The surface this binder covers is made of a helix, a neighbouring strand and the loops around them, on an Asp23/Gls24 family envelope stress response protein from Veillonella. The binder is a 77-residue minibinder.

Target sequence: MSQDDKLNYGLDTATVDIADSVIIDVAIKPLSTIPGIHSLSPRLYDEIVDGITNAFGQKNLPGINVKHRKGFIEINVYIRCLYGYNVIDIAKQLQSEIKQTLKNTLDLDHVKVDVHIEGIIKE

Starting binder: SEPMRIFLEVVQQIRDYIEEVRREDPEAEITFTIRVLTPEEVAELPGLEDPGGPVVRYELRVVVNGEEFNIVLTMPV

Predicted starting complex, target first:
């Protein structure tokens, strides 16, 4: 968001004054309590910081990203699941828990959670 | 094969879920699609295990009343 956003996002802008990093930090907590989640699927990204490449090699983003939409916040969660669990049940529980923790901790009400299962792991 | 068995199990879980939703709300808006991921989409996936050969990656996408579930399954070619 490098453009002047005050005119394009007038009175009906999704006025989220909470940093995305804070939203992610809160949203990640339920993952540790849901049976059947093996891991977040880390995402590789190219870091662009004033044209400087990161000094410590590749960085992995957490498997959660936040997108701001008109009227709601979209949370995308990328996970790997353990074999033997119902993946739909995991996804529903994850959606419910993330919505609840964002509501309870940050008073965020208009949240859509999309769950992306990128692998099923047998251990 | 084990990848095919997992694929079919996930499809069945999705079908069972869709039937449950339809029983509880006949007016629910439901979409279920299976598609092959493009090379660009695959490049954006997190560091998946090296499959050891050529693969096709499928996205099984379920949307129920605007809320989305996506499962990516990898199948050997």

At the start, the binder's third strand runs along target V115 to I117, joined to it by backbone hydrogen bonds, while its first helix lies across target Y83 and N86 to K92. All structures and binding effects here are computed, and however plausible, none has been measured.

## Mutant 1: L45E and V72T

Binder L45, in a loop, only grazes target E118, and V72, in the third strand, pairs its backbone with target I117. Engineered into the running best, these mutations are predicted to preserve binding. T72 keeps the pairing, which needs no particular side chain, and E45 sits near the like charge of target E118 at no evident net cost. Neither is carried forward.

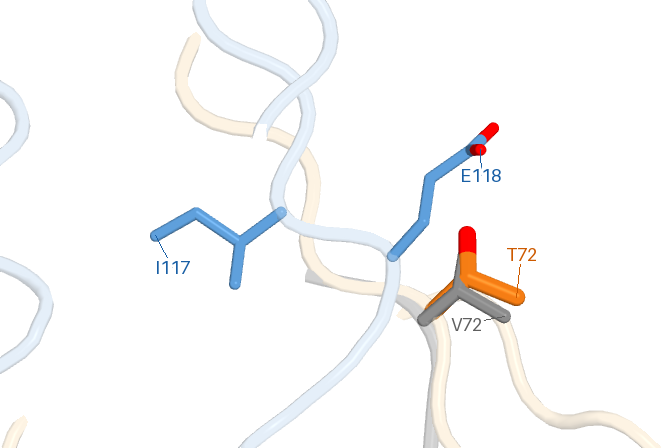
V72T beside target I117 and E118, with the old side chain gray, the new one orange and target residues blue. Only one of the repeated predictions is pictured each time, with dashes for its possible hydrogen bonds; the discussion ignores those that don't recur across predictions.

## Mutant 2: R5A

Binder R5, in the first helix, holds its positive charge close to target K122. If we introduce R5A, we see steady predicted binding. Alanine makes no lasting contact, and removing the apparent repulsion gains nothing, perhaps because water screens these flexible side chains. R5 stays.

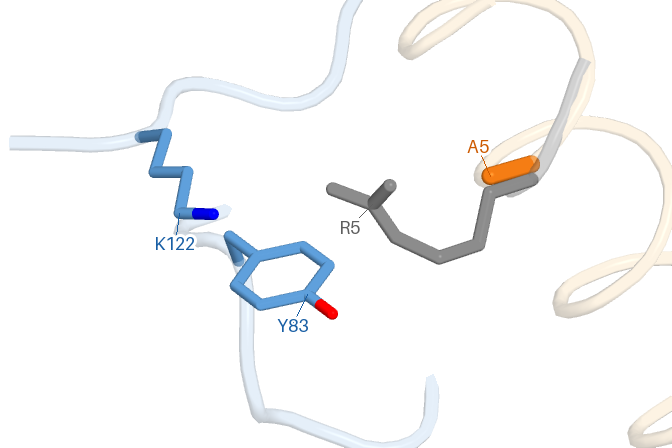
R5A with target Y83 and K122.

## Mutant 3: I71P

Binder I71 rests against target I117, between residues whose backbones pair with the target. I71P appears severely detrimental to predicted binding, and the binder can no longer be placed reliably. Proline lacks an amide hydrogen and restricts the backbone, so it probably distorts the strand that docks onto the target. It is discarded.

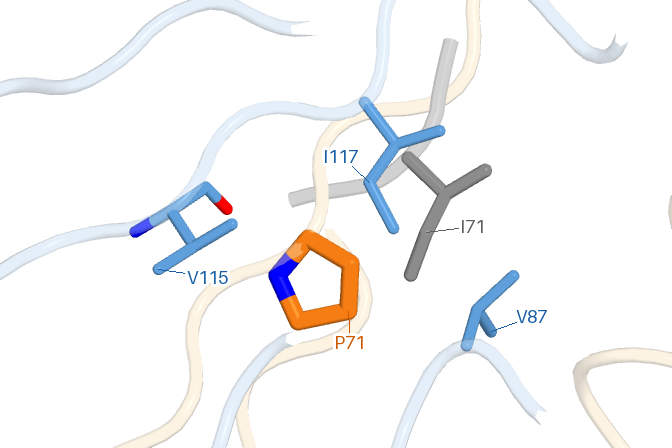
I71P with target V87, V115 and I117.

## Mutant 4: E44A and I71V

Binder E44, in the second helix, has no lasting contact with the target, while I71 touches target I117. This pair probably leaves the binder holding the target more tightly, by prediction, and becomes the running best.

A44 remains out of contact and V71 still meets target I117. Nearby, binder F69 trades target K92 and Q95 for the hydrophobic V87, V115 and I117, while binder I14 loses target I88. The smaller valine may give the ring room to settle, though neither mutation is tested alone.

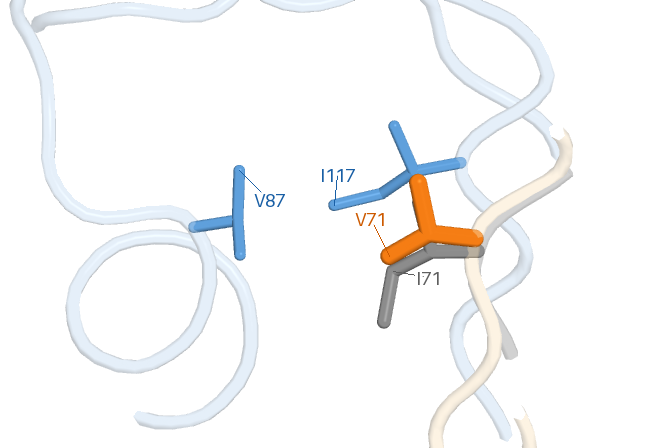
I71V with target V87 and I117.

## Mutant 5: E49D and E67K

Binder E49, in a loop, forms a salt bridge with target R80. E67, in the third strand, forms another with target K99 and leans on Q95. Per the model, the pair probably impairs recognition of the target, and it is dropped.

The shorter D49 no longer reaches the target, and K67 only brushes target D114. Both salt bridges are gone and a positive charge replaces the partner of target K99, but the blame cannot be divided.

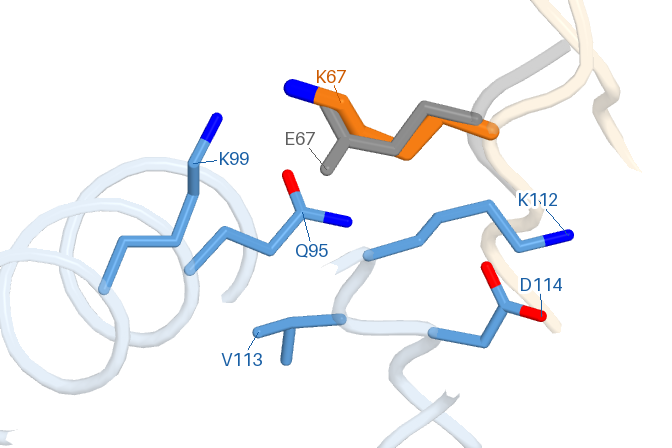
E67K with target Q95, K99, K112, V113 and D114.

## Mutant 6: V71L

Binder V71 sits against target I117. Introducing V71L decreases predicted affinity, so valine stays. Leucine touches the same residue, and the contacts alone do not explain the loss. Valine and isoleucine branch at the beta carbon and favor strands, whereas leucine carries its bulk farther out and may fit less well.

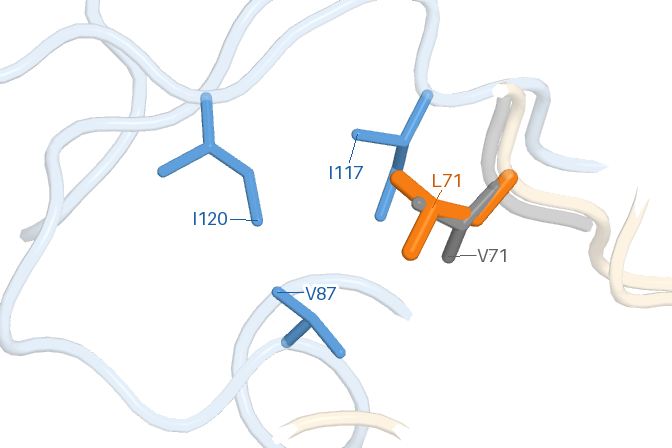
V71L with target V87, I117 and I120.

## Mutant 7: E67D and E68L

Binder E67 contacts target Q95 and K99. E68 lies against the like-charged target D114 and makes backbone hydrogen bonds to Q95, D114 and V115. Engineered into the running best, these mutations leave predicted binding about the same and are not kept.

D67 makes only glancing contacts, while L68 still touches target D114 and pairs with V115. The salt bridges to target K99 and R80 both vanish, so they may be dispensable, or relief of the repulsion at D114 may offset their loss.

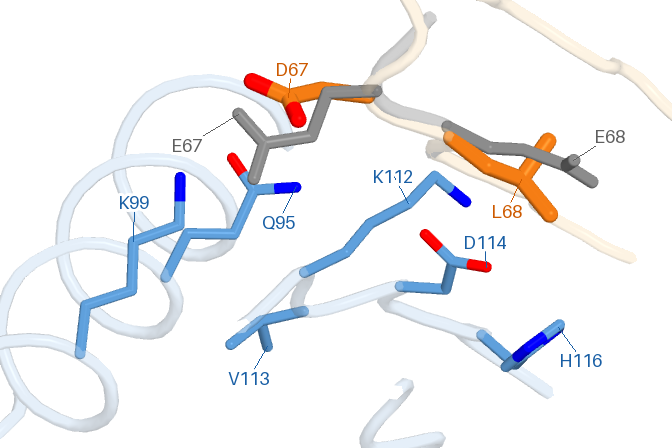
E68L and E67D with target Q95, K99, K112, V113, D114 and H116.

## Mutant 8: E2Q and Q13Y

In the binder's first helix, E2 forms a salt bridge with target K122, and Q13 lies against target N86 while hydrogen bonding to the backbone of V87. If we introduce both mutations, we see far looser predicted binding, with no trustworthy model of the complex. A rigid aromatic ring may not fit where glutamine reaches the target backbone, although this mutant cannot separate that from the lost charge. Both are rejected.

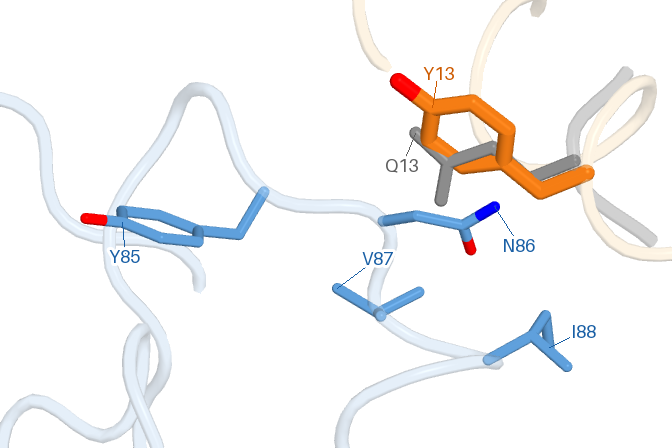
Q13Y with target Y85, N86, V87 and I88.

## Mutant 9: Q13N and E49P

Binder Q13 hydrogen bonds to the backbone of target V87, and E49 pairs with target R80. Together, Q13N and E49P appear detrimental to predicted binding and are set aside.

N13 still touches target N86 but loses the hydrogen bond, plausibly because it is one carbon shorter. P49 is out of contact, and binder E9 loses its bond to target Y83, though I14 regains target I88. Either mutation could be responsible.

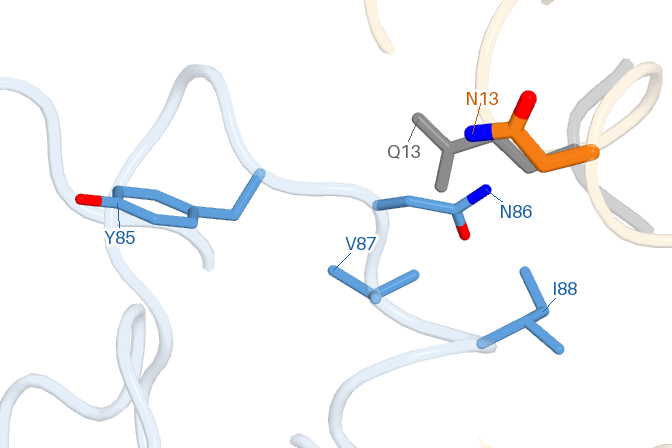
Q13N with target Y85, N86, V87 and I88.

## Mutant 10: E2Q

Binder E2, the partner of target K122, now changes alone. E2Q probably leaves the binder holding the target just as tightly, according to the prediction, and is not adopted. Q2 makes no lasting contact, so this salt bridge seems to be worth little. That points to Q13Y as the main cause of the collapse in mutant 8.

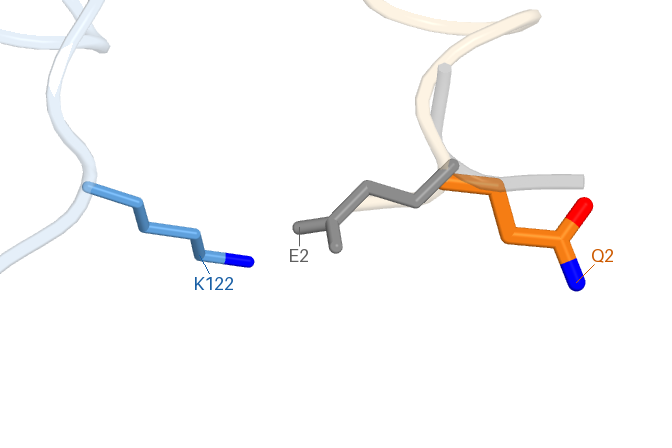
E2Q with target K122.

## Mutant 11: F69L

Binder F69, in the third strand, sits between the target's helix and strand, touching V87, I88, A91, V115 and I117. Per the model, F69L probably enhances recognition of the target, and it joins the running best.

L69 touches target A91, Q95 and V115. The binder's first helix takes up what the ring leaves, with V10 meeting target V87 and both Q13 and I14 meeting I88, although E9 loses its bond to target Y83. A smaller hydrophobic side chain seems to let this helix close in.

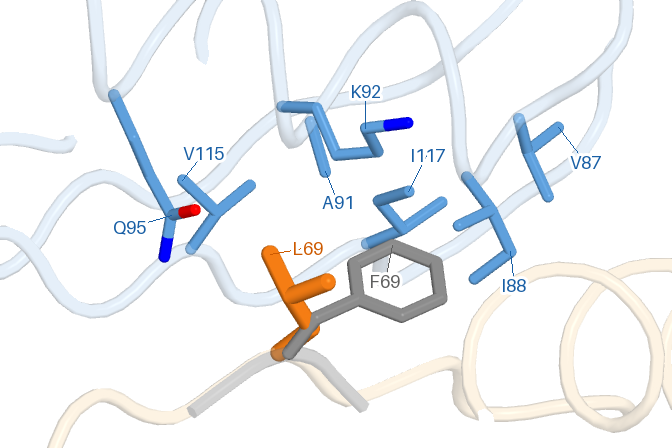
F69L with target V87, I88, A91, K92, Q95, V115 and I117.

## Mutant 12: G66S and N70V

Binder G66, in a loop, skims target K112 and D114. N70 pairs its backbone with target V115 and I117, and also lies against and hydrogen bonds to H116. Introducing the two mutations leaves predicted affinity essentially unchanged, and neither is retained.

S66 adds a backbone hydrogen bond to target K112. V70 loses the bond to target H116 but keeps the pairing, again suggesting that the backbone does most of the work on this face of the strand.

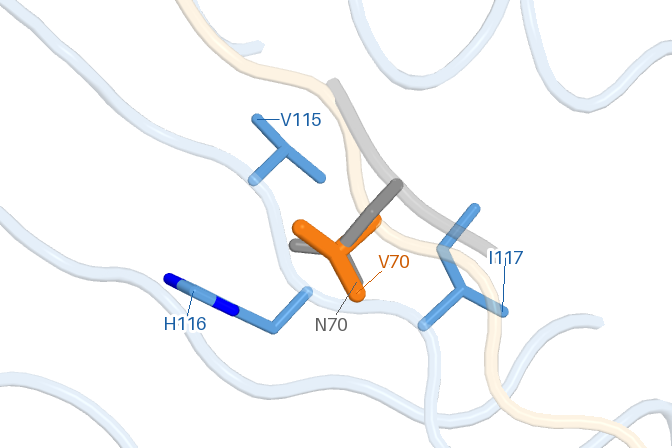
N70V with target V115, H116 and I117.

## Mutant 13: L8R and L69F

Binder L8, in the first helix, makes no regular contact with the target, and L69 touches target A91, Q95 and V115. Engineered into the running best, the pair loosens predicted binding and is dropped.

R8 stays clear of the target. The restored ring reclaims target I88, while binder V10, Q13 and I14 lose the packing they gained in mutant 11. That reversal implicates L69F, though L8R may contribute.

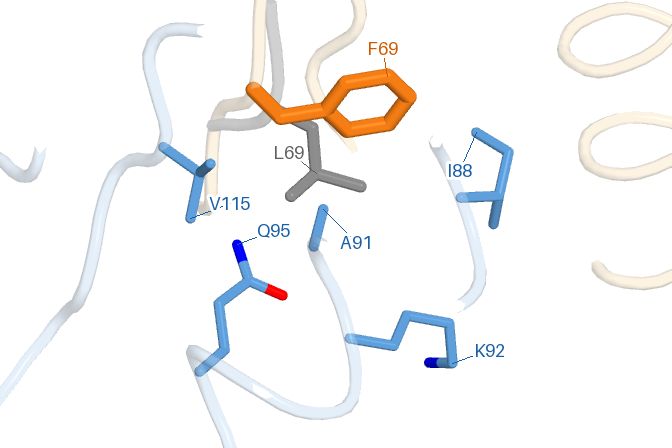
L69F with target I88, A91, K92, Q95 and V115.

## Mutant 14: Q13R

Binder Q13 touches target N86 and I88 and hydrogen bonds to the backbone of V87. If we introduce Q13R, predicted binding holds steady, so glutamine stays. Arginine keeps the packing and bonds to the backbone of target Y85 instead. Set beside tyrosine and asparagine, this suggests the site suits a long, flexible hydrogen bond donor.

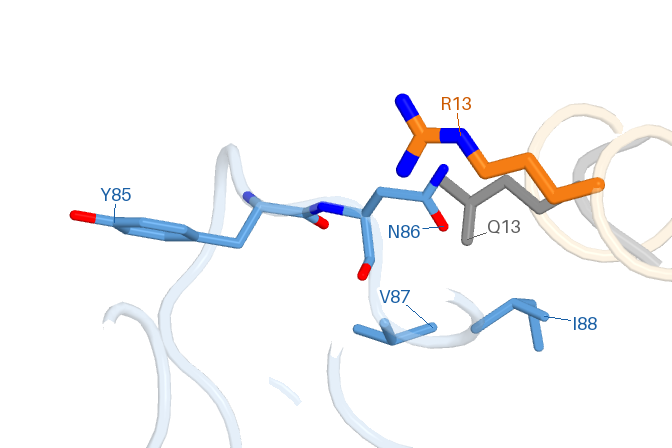
Q13R with target Y85, N86, V87 and I88.

## Mutant 15: E59R

Binder E59, in the second strand, has no persistent contact with the target. E59R appears beneficial to predicted binding and enters the running best.

R59 forms a salt bridge with target D114, and the binder shifts. Its third strand slides by about two residues, so that V72 now pairs with target V115 and I117, and T74 with I117. Binder I6 gains target I120 and E9 regains Y83, while E20 loses a salt bridge to target K92. The new charge pair probably favors this placement, but the gain may owe as much to the rearrangement.

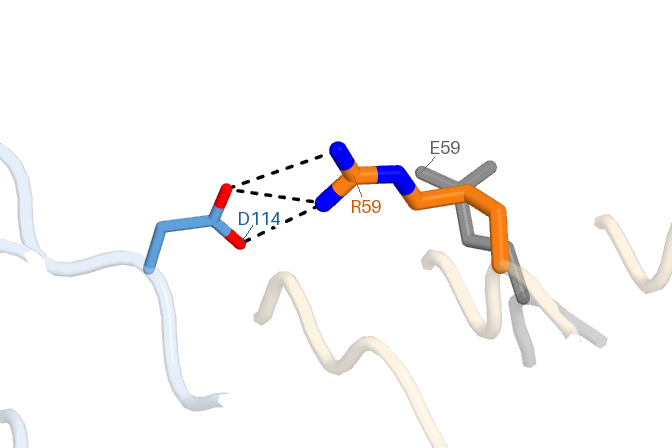
E59R with target D114, the old binder laid onto the new pose.

## Mutant 16: V71L

In the new placement, binder V71 still touches target I117. V71L probably leaves the binder holding the target far less tightly, as modelled, and is rejected.

Leucine reaches target V87 as well as I117, but the binder moves. Its V10 loses target V87, I6 loses I120, and Q13 loses a bond to the backbone of I88. Leucine's shape may crowd the first helix out of position.

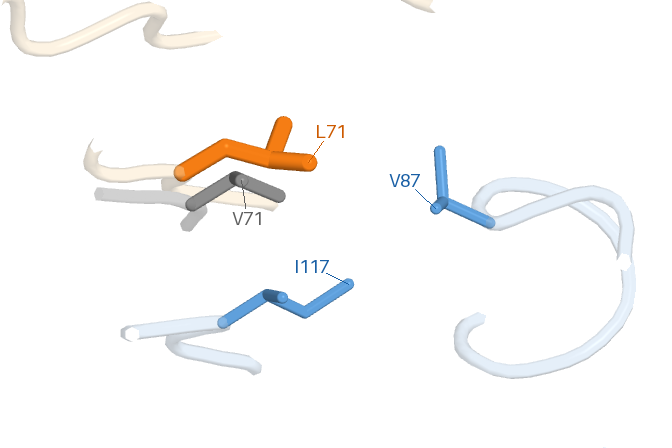
V71L with target V87 and I117, the old binder laid onto the new pose.

## Mutant 17: L69F and V71L

Binder L69 now lies against target A91 and K92, and V71 against I117. Per the model, this pair probably impairs recognition severely, and it is not kept.

L71 touches target I117, and F69 spreads over V87, I88, A91, V115 and I117. The binder shifts, and its Q13 loses hold of target I88. V71L alone is already very costly, so the ring's share is unclear, but its broad contact offers no rescue.

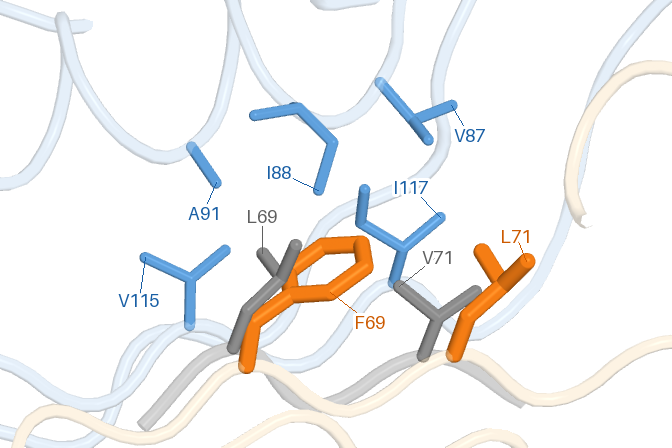
L69F and V71L with target V87, I88, A91, V115 and I117, the old binder laid onto the new pose.

## The best design and what the target wants

The best design is mutant 15, carrying E44A, E59R, F69L and I71V. It is predicted to bind far better than the start, with a confidently modelled interface.

Final binder: SEPMRIFLEVVQQIRDYIEEVRREDPEAEITFTIRVLTPEEVAALPGLEDPGGPVVRYRLRVVVNGEELNVVLTMPV

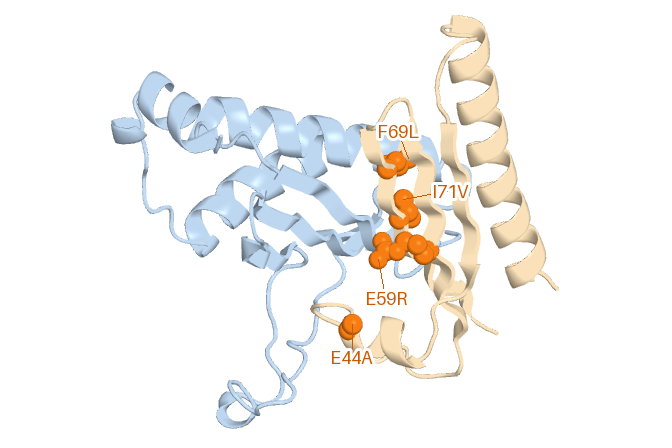
The whole final complex, with the target pale blue, the binder pale orange and side chains that differ from the start as orange spheres.

The predictions favor a regular binder strand, here spanning positions 70 to 74, paired with the backbone of target V115 and I117. Beside it they favor modest hydrophobic side chains: leucine at binder 69 against target A91, and valine at 71 against target I117. These seem to leave room for binder V10 and I14 to cover target V87 and I88. Binder 13 suits glutamine or arginine, which can reach the target backbone, and arginine at binder 59 is favored opposite target D114.

The predictions argue against proline or leucine at binder 71, phenylalanine at 69 and probably tyrosine at 13. Shortening 13 or reversing the charge at 67 is suspect, though each is tried only alongside a change at 49. The charges at binder 2 and 5, near target K122, appear to matter little.